The target is a flowering plant (Mesangiospermae) protein, Basic leucine zipper and W2 domain-containing 2-like, or one domain of it: MECNSQECCSYSASNAGLLPLVEYNEKKIFEMKLKEMKSMLTSQIAEEADISEVIVTVKQHVKDAKLPDIEVVRILWDVMMDAVQWSGKNQQQNANAALHQVKTWAKLLNTFCTTGKLELELLYKVQVQCYDDTKLMKLFPEIIKSLYNQDVLAEGTILHWFRKGTNPKGRQSFVKALEPFVKWLEEAEEEE

The starting design is a 63-residue minibinder: MSPAERQAVEDLAEFLRLRAAYVVAGDAERRVLRQRIWYVFRAQGLSANLHFDYMTPLEEELQ

Predicted complex (target, then binder):
């Protein structure tokens, strides 16, 4: 590759001067595509659409909009939990509502959490939401157990998070709360 | 060959078989295979952290 040093440098500097505008426009387009997916999912979940049809529709939209897998997983969780009918009356009613929603839409989550890294990112998403929302704060271990029972979070992912998870929000308290479940997982391993 | 040496060879063979299957599998099958590979690590006393650190670059290479 040969470049006239002065003209190549001038061309490169001129193009570099436009990069902030291009990046801004690309960010706005990306945000619009995410908003469209979130809106579509909100409608389908509110209508209690058949989960197999929701999966097909989401796959098509993700492919067409070229959405990053991690953002898809985050949107799925947000829309699911935003649709929960919270009682506000007691902890068990809030737990039942959250667990019902997880069970209802587990196959959708499972379909898009295709790697251990994506499972871990979902776990961080749940962790942060439980830290930020007082209705969910004490539900963290129950939600993680439900995601495990529904084949959304694998044992290896949960153990990795327990030992080496890097998100600090509520971590000491959440690790303590999950410890009985982790012990149960480890003891079942010993029986094999 | 000692019993311990035989087990180590069998564990390595199982791991290599699962890895090869993982490389060519679709997303649903990869979920099952990732868990089976974890159980091979676990049976050898290897941590979930080592399994995660092994699988992450493999999964990135395949994308």
């Amino acid at each position: 590759m040969e470049c006239n040093s002065q003209e190549c440098c001038s061309y490169s500097a001129s193009n570099a001067g436009l990069l902030p505008l291009v990046e801004y426009n690309e960010k706005k387009i990306f945000e619009m595509k995410l908003k469209e997916m979130k809106s579509m999912l909100t409608s389908q979940i509110a209508e209690e659409a058949d989960i197999s049809e929701v999966i097909v529709t989401v796959k098509q939209h993700v492919k067409d909009a070229k959405l990053p897998d991690i953002e898809v997983v985050r949107i799925l969780w947000d829309v699911m939990m935003d649709a929960v009918q919270w009682s506000g009356k007691n902890q068990q009613q809030n737990a039942n509502a959250a667990l019902h929603q997880v069970k209802t839409w587990a196959k959708l989550l499972n379909t898009f959490c295709t790697t251990g890294k994506l499972e871990l990112e979902l776990l961080y998403k749940v962790q942060v939401q439980c830290y930020d929302d007082t209705k969910l704060m004490k539900l963290f271990p129950e939600i993680i157990k439900s995601l495990y029972n529904q084949d959304v979070l694998a044992e290896g992912t949960i153990l990795h998070w327990f030992r080496k998870g890097t998100n600090p929000k509520g971590r000491q308290s959440f690790v303590k709360a999950l410890e009985p479940f982790v012990k149960w997982l480890e003891e079942a391993e010993e029986e094999e | 060959m000692s019993p311990a040496e035989r087990q180590a060879v069998e564990d390595l063979a199982e791991f290599l078989r699962l890895r090869a299957a993982y490389v060519v599998a679709g997303d649903a099958e990869r979920r099952v295979l990732r868990q089976r590979i974890w159980y091979v690590f676990r049976a050898q006393g290897l941590s979930a952290n080592l399994h995660f650190d092994y699988m992450t670059p493999l999964e990135e290479e395949l994308q």

The site spans target helices and loops, chiefly N110 to L120 and D151 to K164, along with the acidic C-terminal helix. The binder faces it with helix 2 (D27, R31, R34, W38, R42) and helix 3 (A48, N49, F52, E59, E60). Every structure and binding outcome here comes from computational prediction, not measurement. Each round is compared with the best design so far, called the parent sequence.

## Round 1: position 31

Changing R to K at position 31, in helix 2, gives a large predicted gain and sets a new parent sequence. Like arginine, lysine rests against target N110, hydrogen bonds to the C113 backbone and forms a salt bridge with E119. It adds hydrogen bonds to target N110 and the V152 backbone, and packs against V152. Its compact charged tip probably fits among these oxygen atoms better than arginine's broad, flat group.

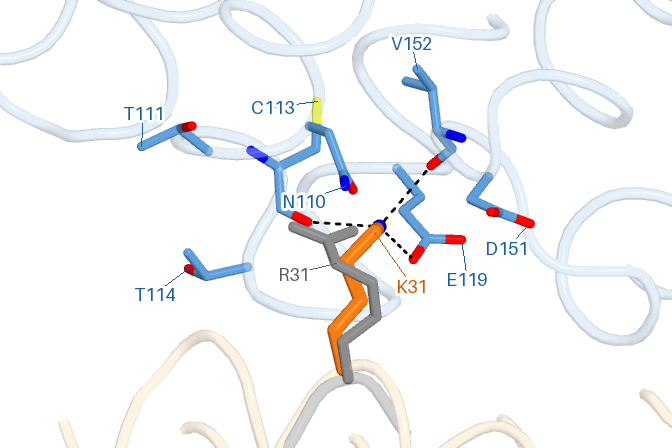
R to K at position 31, with the old side chain gray, the new one orange and target residues, including N110, C113, E119 and V152, blue. In every panel, a dashed line is a polar contact in that particular model; some don't hold up in repeat predictions, and the text doesn't count them.

## Round 2: position 48

The substitution A to L at position 48, in helix 3, is predicted to be severely damaging and is dropped. Alanine lies against target G156 and L159, whereas the leucine variant cannot be placed reliably. Glycine lets a neighboring helix approach closely, so there may be room for little more than a methyl group.

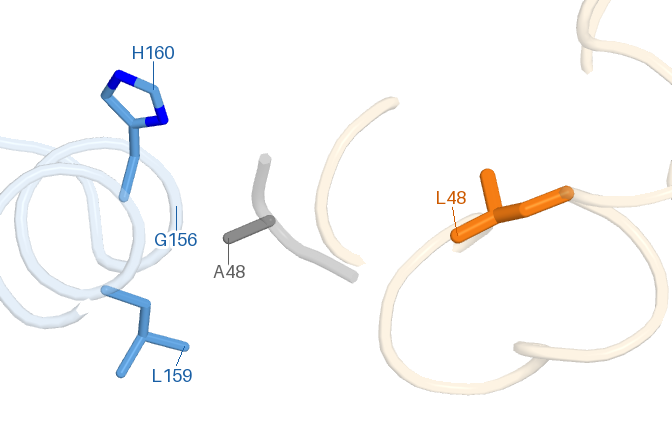
A to L at position 48, overlaid on the parent's pose, with target G156, L159 and H160.

## Round 3: positions 31 and 52

Together, K to L at position 31 and F to M at position 52 rank far lower, and neither is kept. The variant has no dependable binding model. Leucine cannot reproduce lysine's hydrogen bonds or its salt bridge to target E119, and methionine lacks the ring that helix 3 sets against target G116, K117, L120 and H160. Either loss could be responsible.

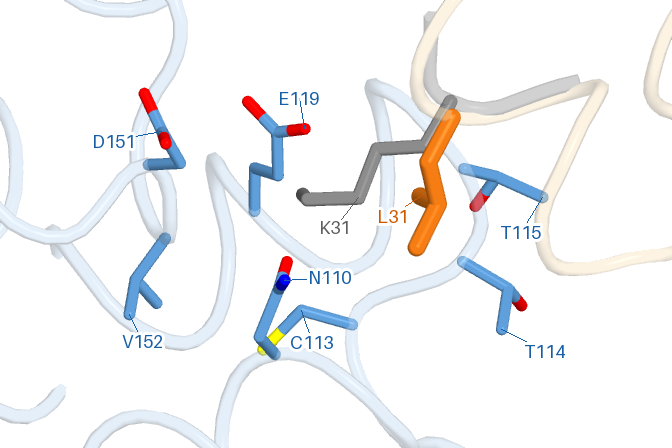
K to L at position 31, overlaid on the parent's pose, near target N110, E119 and V152.

## Round 4: positions 52 and 59

With F to D at position 52 and E to W at position 59, predicted affinity is far lower, so the parent sequence stands. How this variant would dock is unclear. Aspartate puts a charge where the aromatic ring packs, while bulky tryptophan replaces a helix 3 glutamate that touches target T115 and hydrogen bonds to the G116 backbone. Both are plausible costs, and this round cannot separate them.

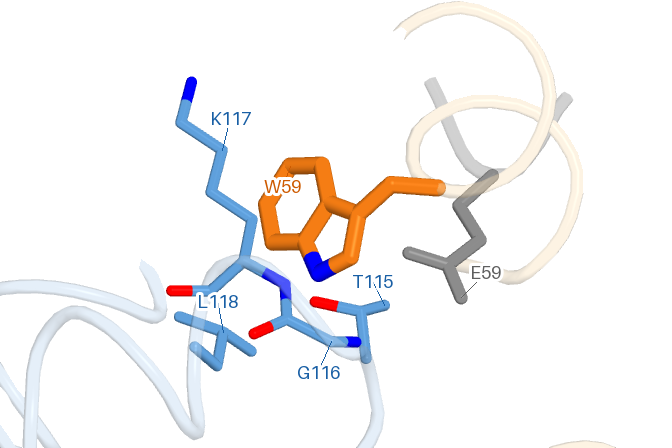
E to W at position 59, overlaid on the parent's pose, with target T115 to L118.

## Round 5: position 49

N to S at position 49 is predicted to be advantageous and is carried forward. This helix 3 residue keeps its hydrogen bond to target H160 but no longer touches K164. Serine may make that bond with less crowding, although the contacts alone do not explain the gain.

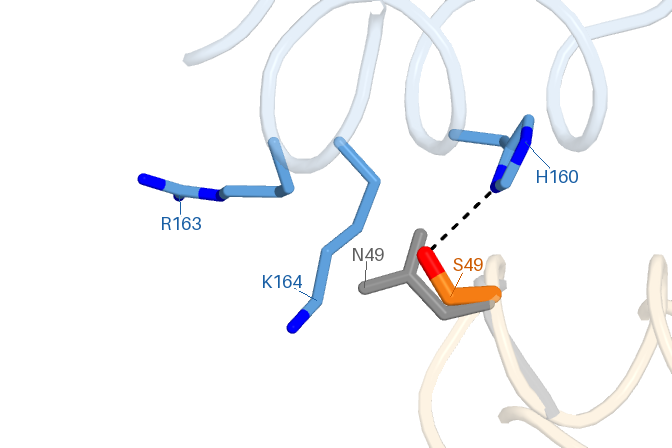
N to S at position 49, with target H160, R163 and K164.

## Round 6: position 39

The substitution Y to A at position 39, in helix 2, is predicted to be tolerated, with essentially no change in rank. Tyrosine only grazes target E155, and alanine makes no lasting contact, while binder Q35 now rests against target A154. The ring seems to contribute little, but with no gain the parent sequence keeps it.

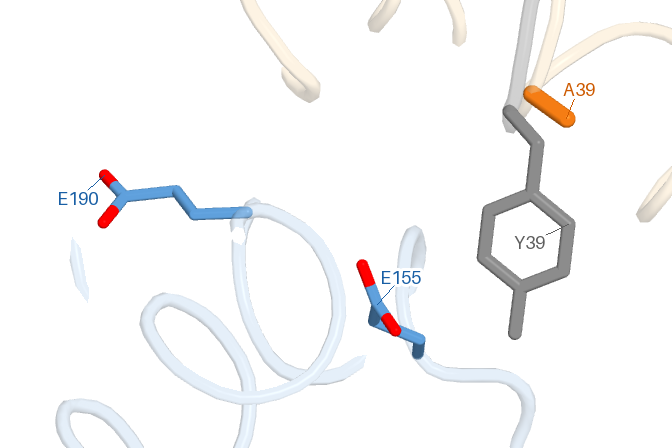
Y to A at position 39, with target E155 and E190.

## Round 7: position 27

Changing D to H at position 27, in helix 2, is predicted to diminish binding and is not kept. Both side chains lean on target T114, so the contacts offer no clear reason. The imidazole ring may be an awkward fit here.

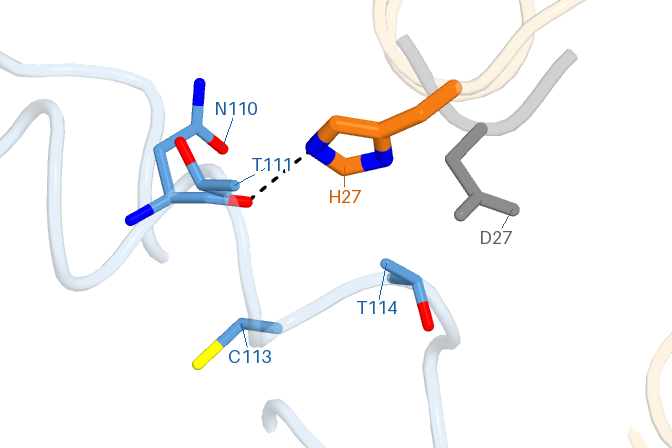
D to H at position 27, with target N110, T111, C113 and T114.

## Round 8: positions 31 and 39

The pair K to R at position 31 and Y to S at position 39 ranks lower and is set aside. Arginine retains the salt bridge to target E119 and hydrogen bonds to the backbones of N110, C113, D151 and V152. Serine loses tyrosine's faint contact with target E155. Rounds 1 and 6 point to arginine as the likelier cause, a reminder that an extensive hydrogen bond network need not mean a better fit.

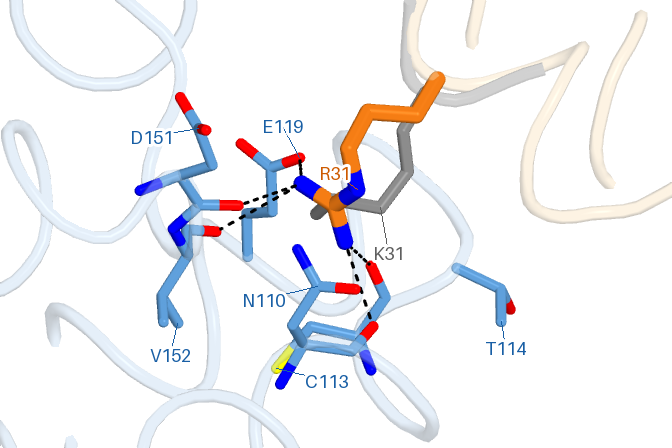
K to R at position 31, near target N110, C113, E119, D151 and V152.

## Round 9: position 27

Predicted affinity is about the same after D to N at position 27, and the parent sequence retains aspartate. Asparagine has a similar shape and sits against target T114 too, which suggests that the negative charge is dispensable.

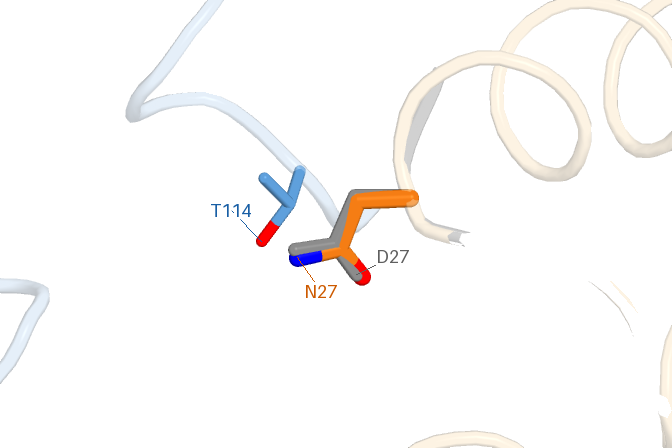
D to N at position 27, beside target T114.

## Round 10: position 52

F to Q at position 52 brings a large predicted loss and is discarded. Glutamine hydrogen bonds to the backbone of target G116 but gives up the ring's packing against G116, K117, L120 and H160. A polar bond apparently cannot replace a broad nonpolar face. Losing this ring may also have contributed to rounds 3 and 4.

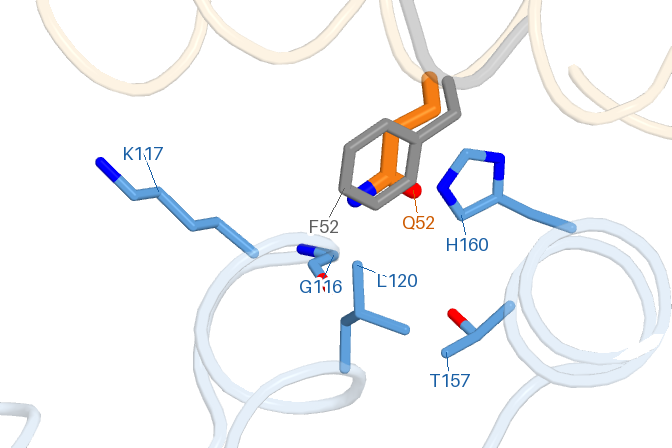
F to Q at position 52, near target G116, K117, L120 and H160.

## Round 11: position 63

The variant with Q to L at position 63 ranks far lower, leaving the parent sequence unchanged. Glutamine, in the binder's terminal loop, only brushes target D69 and T115, yet with leucine no trustworthy arrangement of the complex emerges. Such light contacts do not account for so large an effect.

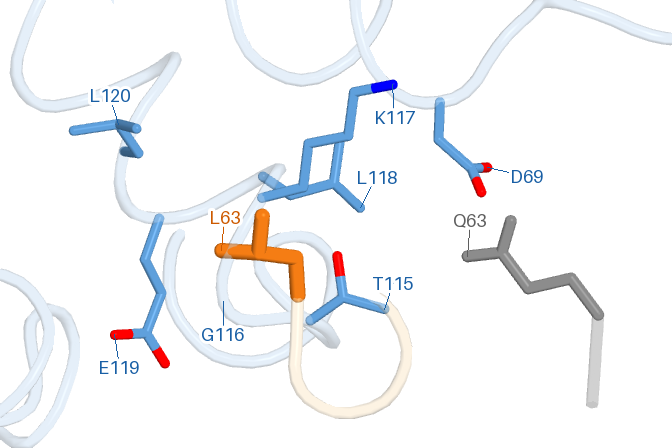
Q to L at position 63, overlaid on the parent's pose, with target D69 and T115 to L120.

## Round 12: positions 34 and 60

Combining R to L at position 34 with E to Y at position 60 is predicted to be highly damaging, and both are dropped. In the parent sequence, R34 on helix 2 pairs with target E119, hydrogen bonds to the T114 backbone and lies along T115 and G116. Binder E60, on helix 3, pairs with target K117. Neither replacement can form a salt bridge, which may be why the binder's placement becomes uncertain, but their separate effects are unknown.

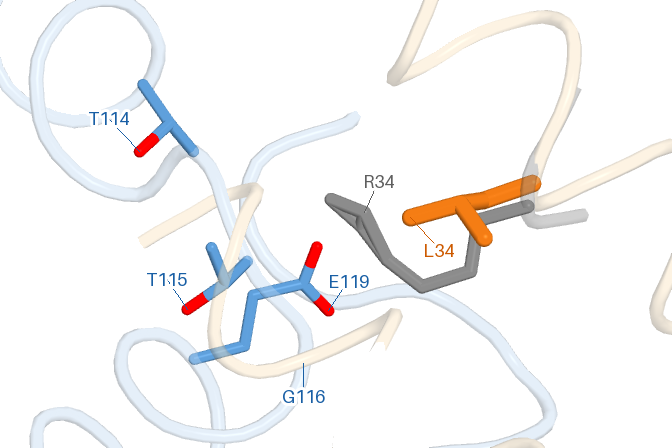
R to L at position 34, overlaid on the parent's pose, with target T114, T115, G116 and E119.

## Round 13: position 34

On its own, R to S at position 34 is predicted to diminish binding sharply, so arginine stays. Serine holds none of the contacts with target T114, T115, G116 or E119. The position appears to need both reach along the target loop and a positive tip for the glutamate.

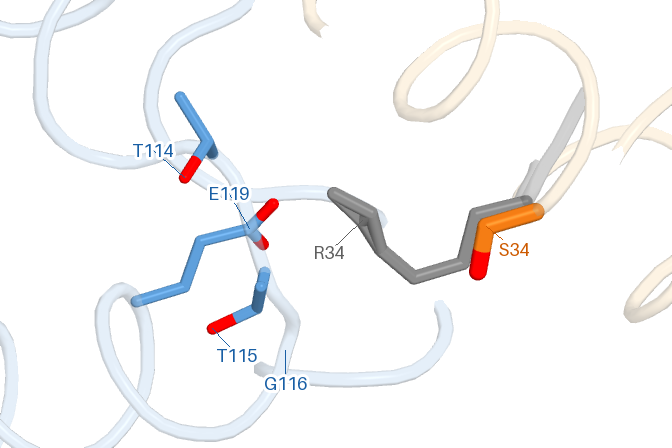
R to S at position 34, with target T114, T115, G116 and E119.

## Round 14: position 43

A to R at position 43 is predicted to boost binding and joins the parent sequence. Alanine at this helix 2 position has no stable contact with the target, whereas arginine reaches target E190 to form a salt bridge. The gain probably comes from extending the interface toward the acidic C-terminal helix.

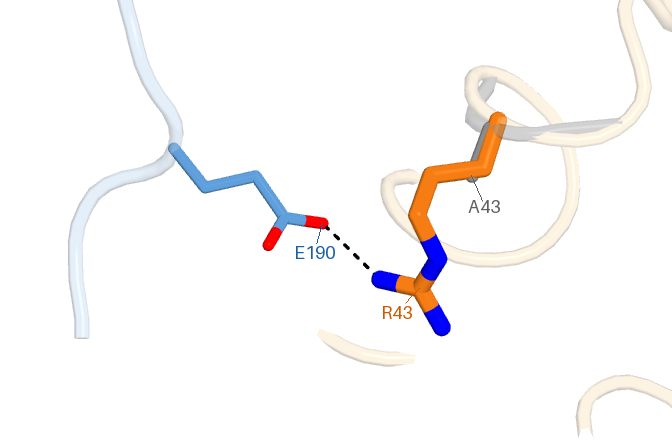
A to R at position 43, with target E190.

## Round 15: positions 35 and 59

With Q to K at position 35 and E to D at position 59, the design ranks higher, and both substitutions are carried forward. On helix 2, lysine loses glutamine's marginal contact with target A154. Aspartate still touches target T115 but lacks the hydrogen bond to the G116 backbone, and binder R34 also stops packing against that glycine. These changes do not explain the gain. Lysine might add long-range attraction to an acidic surface, but neither substitution can be credited alone.

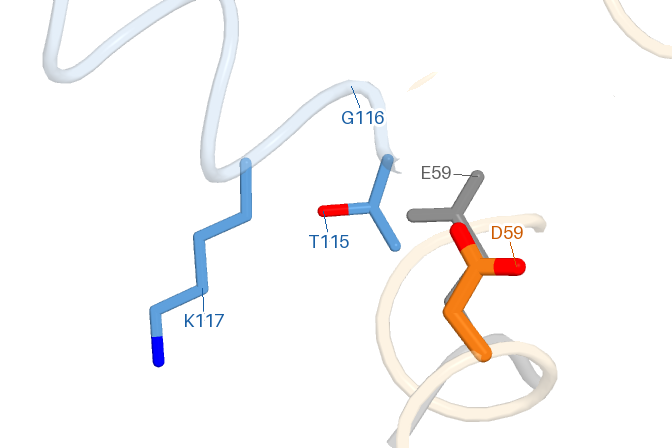
E to D at position 59, with target T115, G116 and K117.

## Round 16: position 27

Changing D to P at position 27 is predicted to be neutral, and the parent sequence stays as it is. Proline keeps the contact with target T114. It often disrupts helices, but is probably accepted here because it sits near the start of helix 2, where a backbone NH is not needed for helical hydrogen bonding.

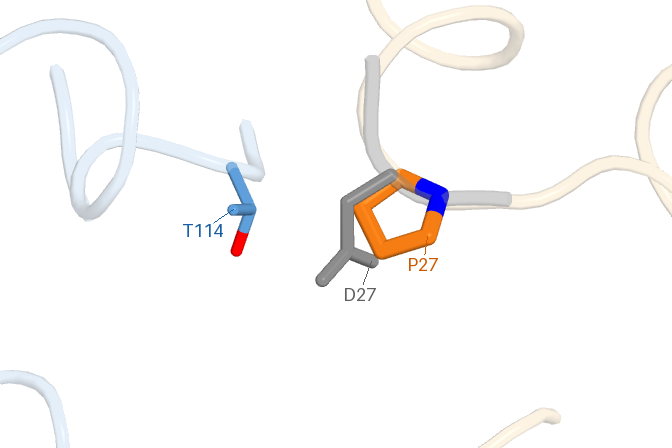
D to P at position 27, beside target T114.

## Round 17: position 63

After Q to F at position 63, predicted affinity is far lower, and the substitution is rejected. Glutamine has no persistent target contact in this parent sequence, while phenylalanine makes a backbone-to-backbone hydrogen bond with target T157. That residue belongs to a different part of the site from the one the terminus brushed earlier, which suggests a shifted binding mode. Together with round 11, this hints that a hydrophobic terminus unsettles the modelled arrangement.

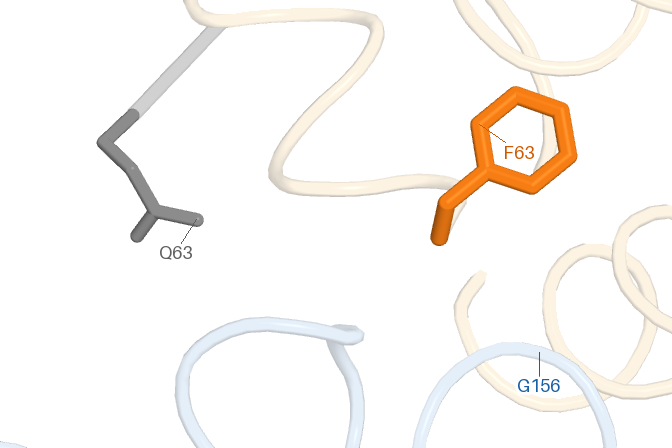
Q to F at position 63, with the parent binder overlaid on the variant's pose, near target G156.

## The resulting design

The best design overall comes from round 15: MSPAERQAVEDLAEFLRLRAAYVVAGDAERKVLRKRIWYVFRRQGLSASLHFDYMTPLDEELQ

It carries K31, K35, R43, S49 and D59, ranks far higher than the start, and has a confidently predicted interface.

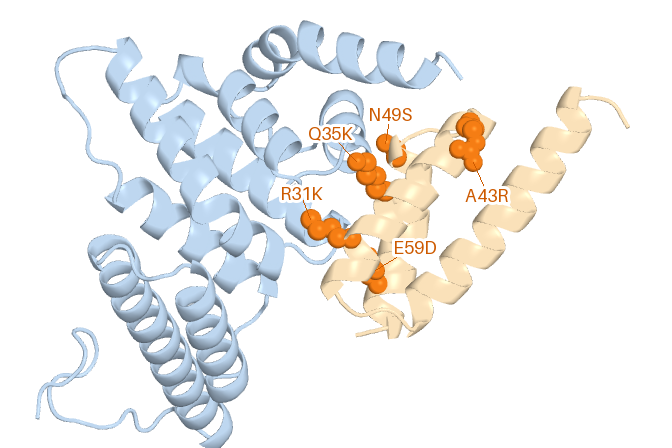
The final complex, with the target pale blue, the binder pale orange and side chains that differ from the start as orange spheres.

## What this target wants

On binder helix 2, the predictions favor positive side chains facing the target's acidic residues. K31 and R34 both engage target E119 and the nearby loop backbone, with lysine preferred to arginine at position 31. Binder W38 lies against target E155, G156 and L159, and binder R42 pairs with E155, though neither binder position is varied here. Arginine is also favored at position 43, although its salt bridge to target E190 is not among the final model's contacts.

On binder helix 3, the predictions favor a small alanine at 48 against target G156, a short hydrogen-bonding serine at 49 for target H160, and phenylalanine at 52 across target G116, K117, L120 and H160. Acidic binder residues at 59 and 60 meet target T115 and K117, but their individual value is untested.

Binder position 39 tolerates alanine, and position 27 accepts aspartate, asparagine or proline but fares worse with histidine. Above all, the predictions argue against adding bulk at 48, removing the ring at 52, losing the long positive side chains at 31 and 34, or placing a large hydrophobic residue at 63.